# Mutating a minibinder against a cyanobacterial protein

The target was a surface-adhesin protein E-like domain-containing protein from Cyanophyceae.

Target sequence: MRLRRLILASITTFFTTLPAAADQWVFVARDHNDIDYYVDPEFVERRHNTVWFWQMSVFPEPDEQGLLARKTYSAMICPLRAWRPVAIARFNVQGELITRTQLSNDEPLQFFTSGSVGEAIWKLVCQTEDFS

Starting binder: GLTKAEQEEKLAILKSGYEGAKDADEDVQRRLRAYFRFLSRRYPAFKREVLAPRLTPEEKEFFRFDQ

Predicted complex (target, then binder):
């Protein structure tokens, strides 16, 4: 059994424990800045039309702070086609954690547009149910 | 009924949704209002006991709470 894992240590201020990162990432899309977006399909949780999942952004080159990859634990509100970040972890070229941020439930929902990376992720993680 | 944790989650969704939708286009606002109406019809005790005291007047106006 091969275990390939970018371990994201979770910090939660409430009752949640973040699930472990996936063995394999599914490529979803590349945006106009050549950022590659991935989703972890093995750790998708679903409750009351909301899906919690890990996504990863991989930059074409490290930024000034050495950021090469960002993992985001996200909540997708499927009938709204909107999402918010729950936790964000950023990694350098060596795979070392640079920062970790836990976000509150107060983060404004981000409503993505047609043709966006957000829509591509939504199509992957959501069952197409409005108000089930 | 909704559990207490589910009530808090749905309340947070409505508040976060309002902040994201209030200056958005009409299609986005309509989707959020439809979700509020769905929750209100499906969970009338939730609307009465949780949303009524905890939504702000501004949020209630957006959601057309009394319609």
């Amino acid at each position: 059994m091969r275990l390939r894992r970018l371990i994201l240590a979770s910090i939660t201020t409430f009752f949640t424990t973040l699930p472990a990162a996936a063995d394999q990432w599914v490529f979803v899309a590349r945006d106009h800045n050549d950022i590659d977006y991935y989703v972890d399909p093995e750790f998708v949780e679903r409750r009351h039309n909301t899906v919690w999942f890990w996504q990863m952004s991989v930059f074409p080159e490290p930024d000034e702070q050495g950021l090469l990859a960002r993992k985001t634990y996200s909540a997708m509100i499927c009938p709204l086609r909107a999402w918010r970040p729950v936790a964000i972890a950023r990694f350098n070229v060596q795979g070392e954690l640079i920062t970790r941020t836990q976000l509150s439930n107060d983060e404004p929902l981000q409503f993505f547009t047609s043709g966006s990376v957000g829509e591509a992720i939504w199509k992957l993680v959501c069952q197409t149910e409005d108000f089930s | 009924g909704l559990t207490k944790a589910e009530q808090e989650e749905k309340l947070a969704i409505l508040k976060s949704g309002y902040e994201g939708a209030k200056d958005a286009d009409e299609d986005v606002q309509r989707r959020l209002r439809a979700y509020f109406r769905f929750l209100s019809r499906r969970y009338p005790a939730f609307k009465r006991e949780v949303l009524a005291p905890r939504l702000t007047p501004e949020e209630k106006e957006f959601f057309r709470f009394d319609q």

All structures and binding changes were computational predictions, not measurements.

## 1. Leucine in place of Gly20

The starting binder served as the first template. Its Gly20, in helix 1, only grazed target Pro108, Leu109 and Phe111. Predicted affinity after the mutation to leucine was reduced. The variant could not be placed reliably, perhaps because this spot left little room for a side chain.

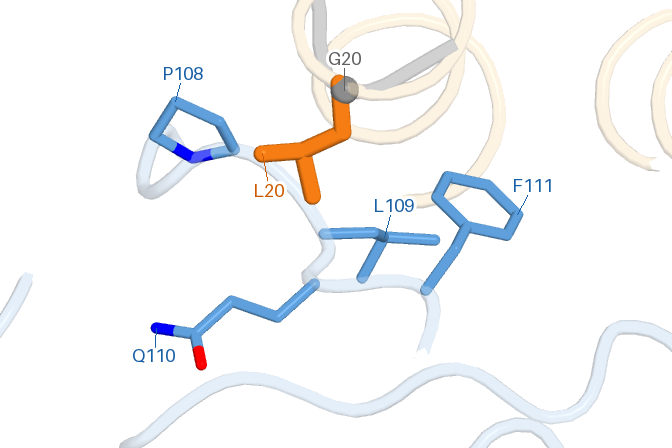
Leucine (orange) in place of Gly20 (gray), overlaid on the template's pose, with target Pro108, Leu109, Gln110 and Phe111 in blue. Here and below, any dashes link polar atoms that lie close in one sampled model; the text follows the consensus of the predictions, so the two can differ.

## 2. Glutamate in place of Phe38

Binder Phe38, in helix 2, rested against target Phe131. With glutamate there, predicted binding went up sharply, and this variant became the template. Glu38 still met Phe131, while binder Ser16 lost its hydrogen bonds to the backbone of target Asn105 and Glu107. These contacts did not explain the gain.

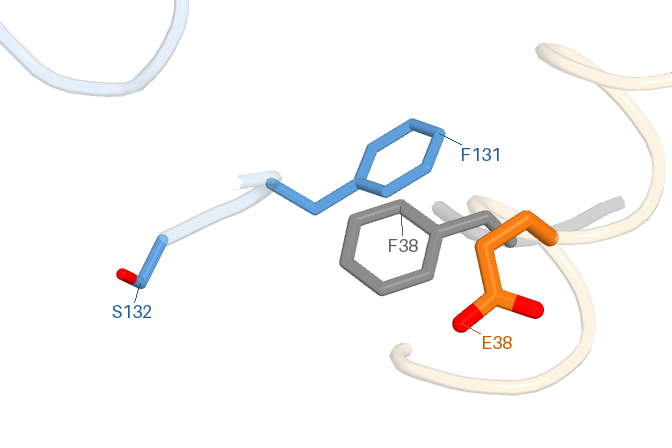
Glutamate in place of Phe38, beside target Phe131 and Ser132.

## 3. Leucine in place of Val28

Binder Val28, in helix 2, lay against target Phe111. The leucine mutation severely compromised predicted affinity. No dependable binding arrangement emerged, suggesting that the longer side chain fitted poorly against the aromatic ring.

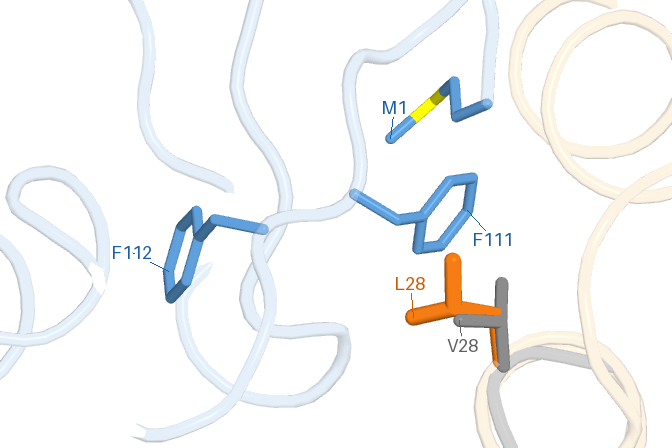
Leucine in place of Val28, overlaid on the template's pose near target Met1, Phe111 and Phe112.

## 4. Proline in place of Ala21

Binder Ala21, in helix 1, also touched target Phe111. Modelled affinity with proline was greatly reduced, and the binder's position became uncertain. Proline lacks the amide hydrogen used in helical hydrogen bonds and may have distorted this segment.

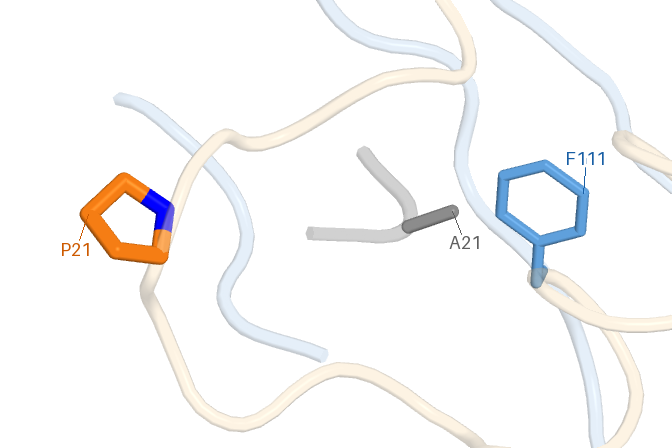
Proline in place of Ala21, overlaid on the template's pose beside target Phe111.

## 5. Glutamine in place of Glu9, valine in place of Ser16

In helix 1, binder Glu9 brushed target Thr50 and Trp52, while binder Ser16 lay against target Leu109 and shared a backbone hydrogen bond with it. When both mutations were applied, predicted binding went down steeply.

Gln9 hydrogen-bonded to target Thr50 and the Arg47 backbone. Val16 kept the Leu109 contacts and also touched target Asp106. Valine may have suited this polar loop poorly, but the two mutations' effects could not be separated.

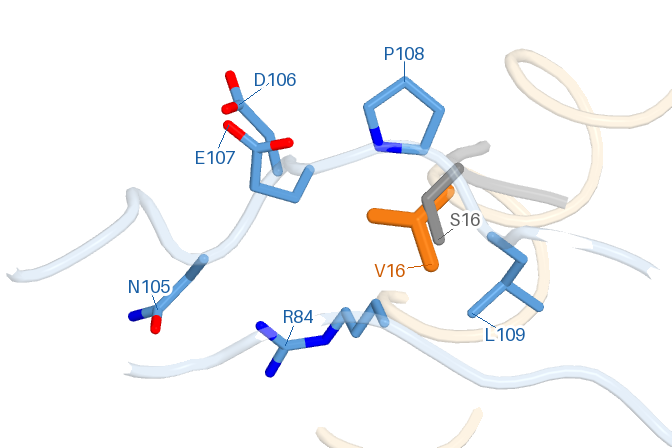
Valine in place of Ser16, with target Arg84 and Asn105 through Leu109.

## 6. Serine in place of Glu6, phenylalanine in place of Ser16

Binder Glu6, in helix 1, touched and hydrogen-bonded to target His48, while binder Ser16 held target Leu109. The paired mutations badly compromised computed affinity.

Ser6 touched His48 without the hydrogen bond, and Phe16 leaned on target Asp106, keeping only the backbone bond to Leu109. Binder Glu9 and Arg31 gained hydrogen bonds to target Thr50 and the Arg81 backbone, respectively. The lost His48 bond, the bulky ring or both may have outweighed these gains.

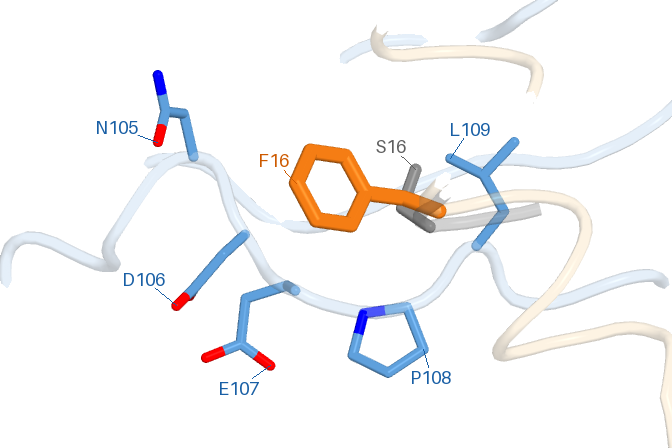
Phenylalanine in place of Ser16, with target Asn105 through Leu109.

## 7. Methionine in place of Arg42

Binder Arg42, in helix 2, just reached target Ser132. Predicted affinity after the change to methionine was reduced. Met42 made no lasting target contact, so arginine's charge or polarity may have been useful near the end of the target chain.

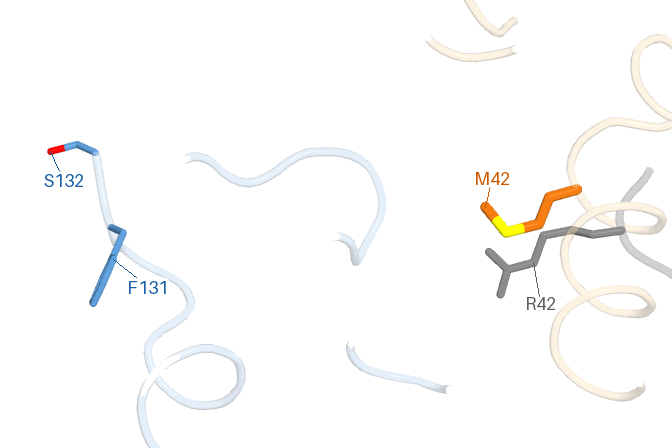
Methionine in place of Arg42, near target Phe131 and Ser132.

## 8. Phenylalanine in place of Glu19

Binder Glu19, in helix 1, rested on target Pro108. With phenylalanine substituted, modelled binding fell sharply. The binder docked differently, leaving Phe19 without a consistent partner. The contacts did not reveal why it moved.

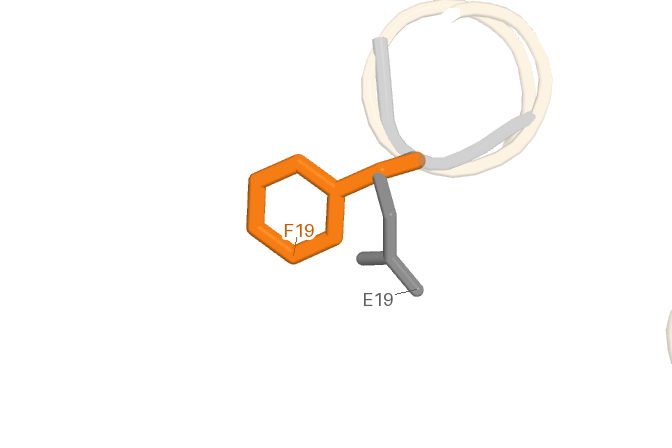
Phenylalanine in place of Glu19, with the template overlaid on the new pose and no target residue close enough to draw.

## 9. Leucine in place of Ile13

Binder Ile13, in helix 1, sat against Ile77 on a target strand. The leucine mutation greatly weakened predicted affinity. The binder shifted, and Leu13 met target Phe111 instead. Because the two side chains are isomers, the fit to Ile77 probably depended on branching.

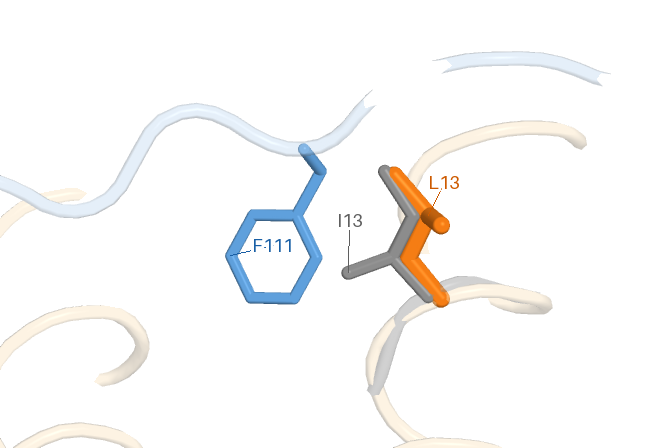
Leucine in place of Ile13 near target Phe111, with the template overlaid on the new pose.

## 10. Aspartate in place of Glu6, glutamine in place of Ala12

In helix 1, binder Glu6 hydrogen-bonded to target His48, and binder Ala12 touched target Asn105. Predicted affinity after both mutations improved, and they joined Glu38 in the template.

Asp6 kept the His48 contacts and added a salt bridge to target Arg47. Gln12 hydrogen-bonded to the Asn105 backbone, and binder Ser16 regained its bonds to the backbone of target Asn105 and Glu107. Better polar pairing probably helped, though neither mutation was tested alone.

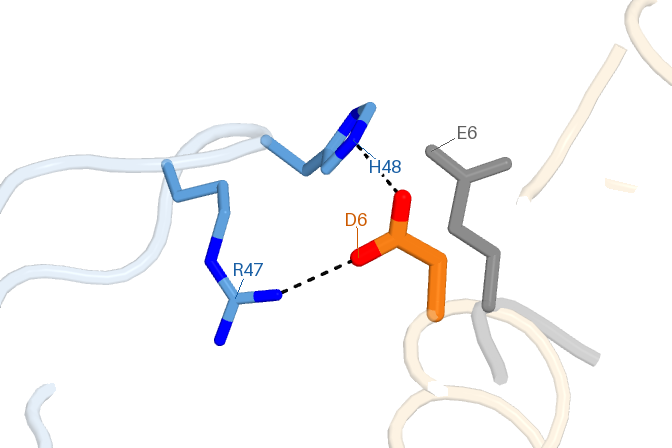
Aspartate in place of Glu6, with target Arg47 and His48.

## 11. Aspartate in place of Ser16

Binder Ser16 now hydrogen-bonded to the target backbone at Asn105, Glu107 and Leu109. When aspartate was introduced, predicted binding went down markedly, and no trustworthy complex emerged. Serine's hydroxyl can donate a hydrogen bond to backbone carbonyls, whereas a carboxylate cannot and may have been repelled.

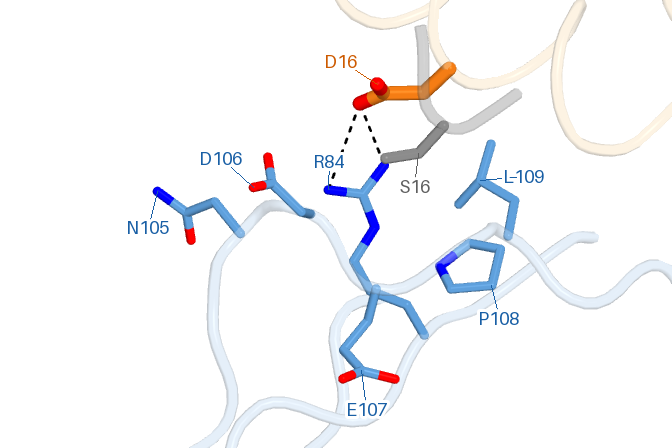
Aspartate in place of Ser16, with target Arg84 and Asn105 through Leu109.

## 12. Phenylalanine in place of Leu32, leucine in place of Glu38

In helix 2, binder Leu32 and Glu38 contacted target Leu80 and Phe131, respectively. Together the mutations severely compromised modelled affinity. Both contacts survived and Phe32 also reached target Phe111, but binder Arg31 no longer lay against target Arg81. Crowding by the ring or loss of glutamate's charge could have been responsible.

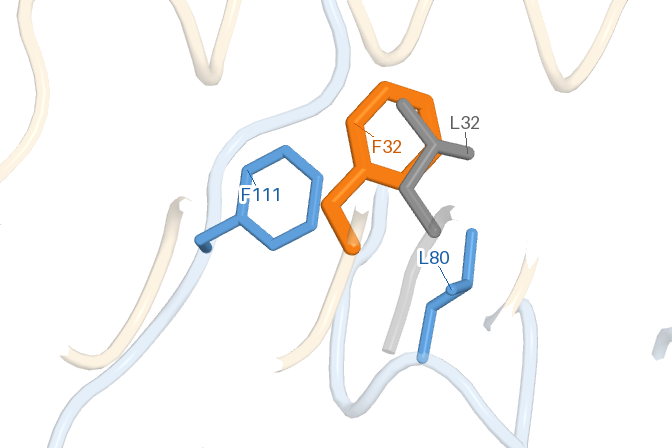
Phenylalanine in place of Leu32, with target Leu80 and Phe111.

## 13. Serine in place of Arg31

Binder Arg31, in helix 2, hydrogen-bonded to the backbone of target Leu80 and lay against target Arg81 despite their like charges. Expected affinity with serine was greatly reduced. The binder's placement became unreliable, probably because serine was too short to supply either contact.

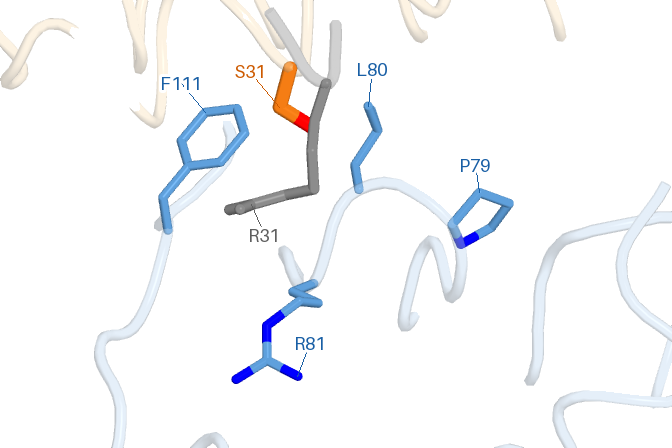
Serine in place of Arg31, with target Pro79, Leu80, Arg81 and Phe111.

## 14. Tyrosine in place of Gly20

Binder Gly20 still skimmed target Pro108, Leu109 and Phe111. With tyrosine there, predicted binding went down. Tyr20 settled against Phe111, but binder Gln12 and Ser16 lost their hydrogen bonds to target Asn105, and Ser16 bonded differently to Leu109. As with leucine, added bulk seemed to disturb the close approach of helix 1.

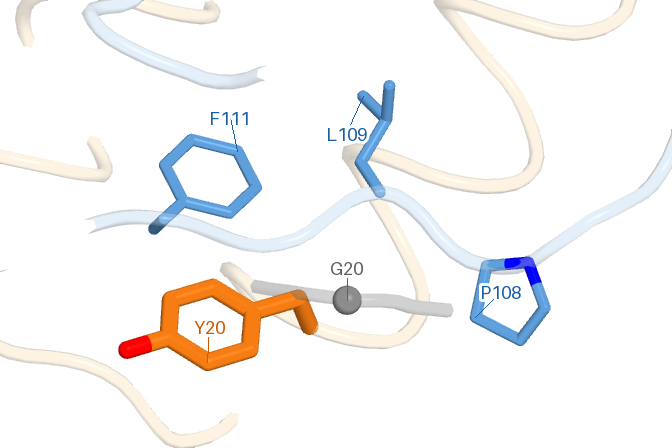
Tyrosine in place of Gly20, with target Pro108, Leu109 and Phe111.

## 15. Tryptophan in place of Glu38

Binder Glu38 rested against target Phe131. The tryptophan mutation strongly compromised predicted affinity, although Trp38 touched both Phe131 and target Ser132. Since designs with phenylalanine or leucine here had also fared worse, the position appeared to prefer a polar or acidic side chain.

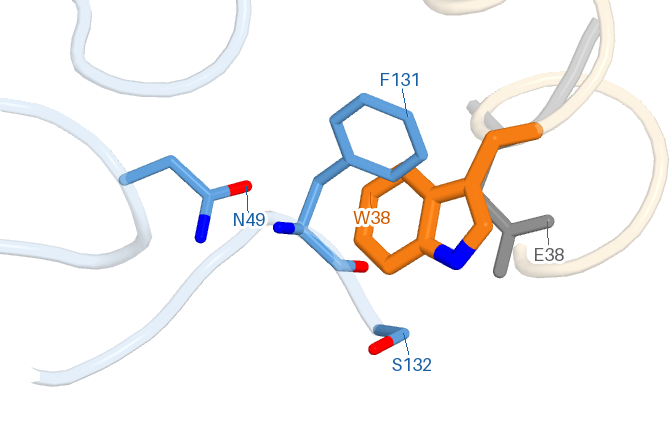
Tryptophan in place of Glu38, with target Asn49, Phe131 and Ser132.

## 16. Leucine in place of Lys10, valine in place of Leu39

Binder Lys10, in helix 1, touched target His48, and binder Leu39, in helix 2, touched target Phe131. Predicted affinity after both mutations was essentially unchanged, so the template was kept. Neither new residue held a target contact, while binder Tyr35 gained one with target Ile77. The lost contacts may have been minor or offset.

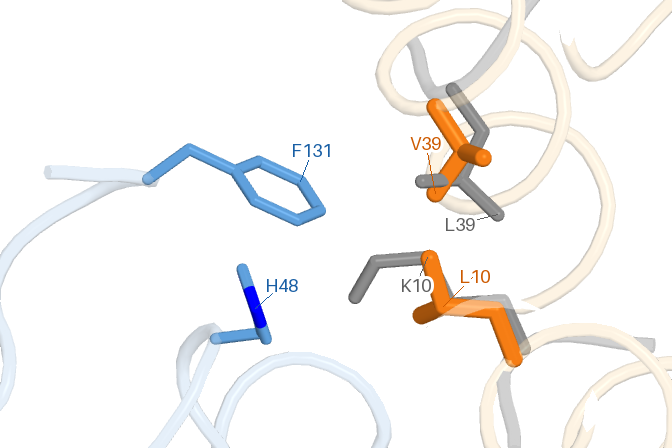
Leucine in place of Lys10 and valine in place of Leu39, with target His48 and Phe131.

## 17. Lysine in place of Ala24

Binder Ala24, in the loop between helices 1 and 2, had no persistent target contact. With lysine there, predicted binding went up, and the mutation entered the template. Lys24 had no regular partner either, so direct contacts did not explain the gain.

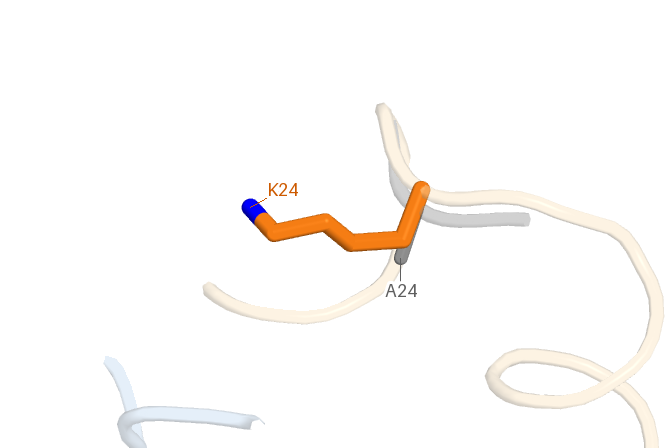
Lysine in place of Ala24, with no target residue close enough to draw.

## 18. Glutamate in place of Ser16

Binder Ser16 remained bonded to the target backbone at Asn105, Glu107 and Leu109. The glutamate mutation severely compromised predicted affinity. Glu16 kept the Leu109 contacts and formed a salt bridge with target Arg84, but lost the bonds to Asn105 and Glu107. The charge pair apparently could not replace a small, closely fitting hydroxyl.

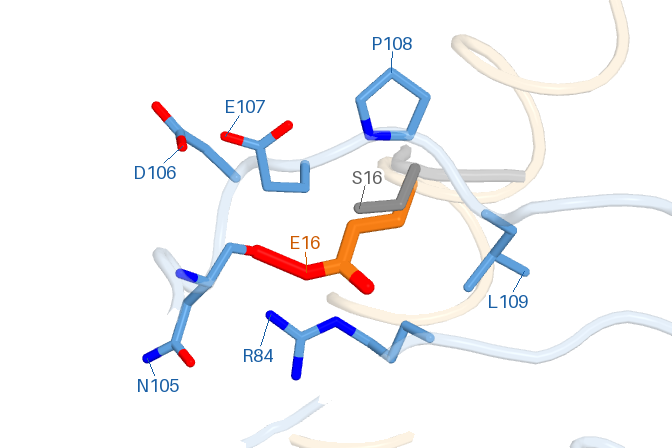
Glutamate in place of Ser16, with target Arg84 and Asn105 through Leu109.

## The resulting binder

The best design was variant 17, carrying Asp6, Gln12, Lys24 and Glu38. It was predicted to bind far better than the starting binder, through a confidently modelled interface.

Final sequence: GLTKADQEEKLQILKSGYEGAKDKDEDVQRRLRAYFRELSRRYPAFKREVLAPRLTPEEKEFFRFDQ

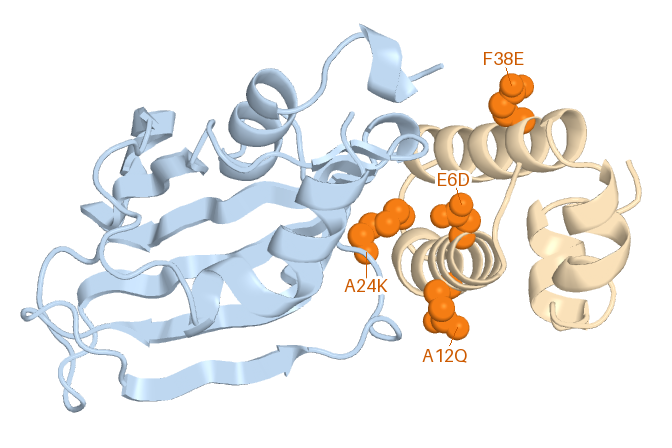
The final complex, with the target pale blue, the binder pale orange and the mutated side chains as orange spheres.

## What this target wants from a binder

In binder helix 1, the predictions favored a small hydroxyl, Ser16, against the backbone of the target loop from Asn105 to Leu109. They also favored binder Glu19 against target Pro108, and minimal bulk at binder Gly20. Binder Asp6, facing target Arg47 and His48, and binder Gln12, facing target Asn105, helped as a pair.

The preferred hydrophobic contacts appeared to depend on shape: binder Ile13 on target Ile77, and binder Ala21 and Val28 on target Phe111. Binder Leu32 and Tyr35 covered target Leu80, though neither was tested alone. Along binder helix 2, the predictions favored the long Arg31 and Arg42, which in the final model hydrogen-bonded to the backbone of target Leu80 and Ser132, respectively. Binder Glu38 and Lys24 were also favored, without steady target contacts in that model.

The predictions argued against larger or acidic residues at binder position 16, bulk at 20, proline at 21, aromatic rings at 19 or 38, and even conservative leucine substitutions at 13 or 28. New contacts alone did not ensure better predicted binding.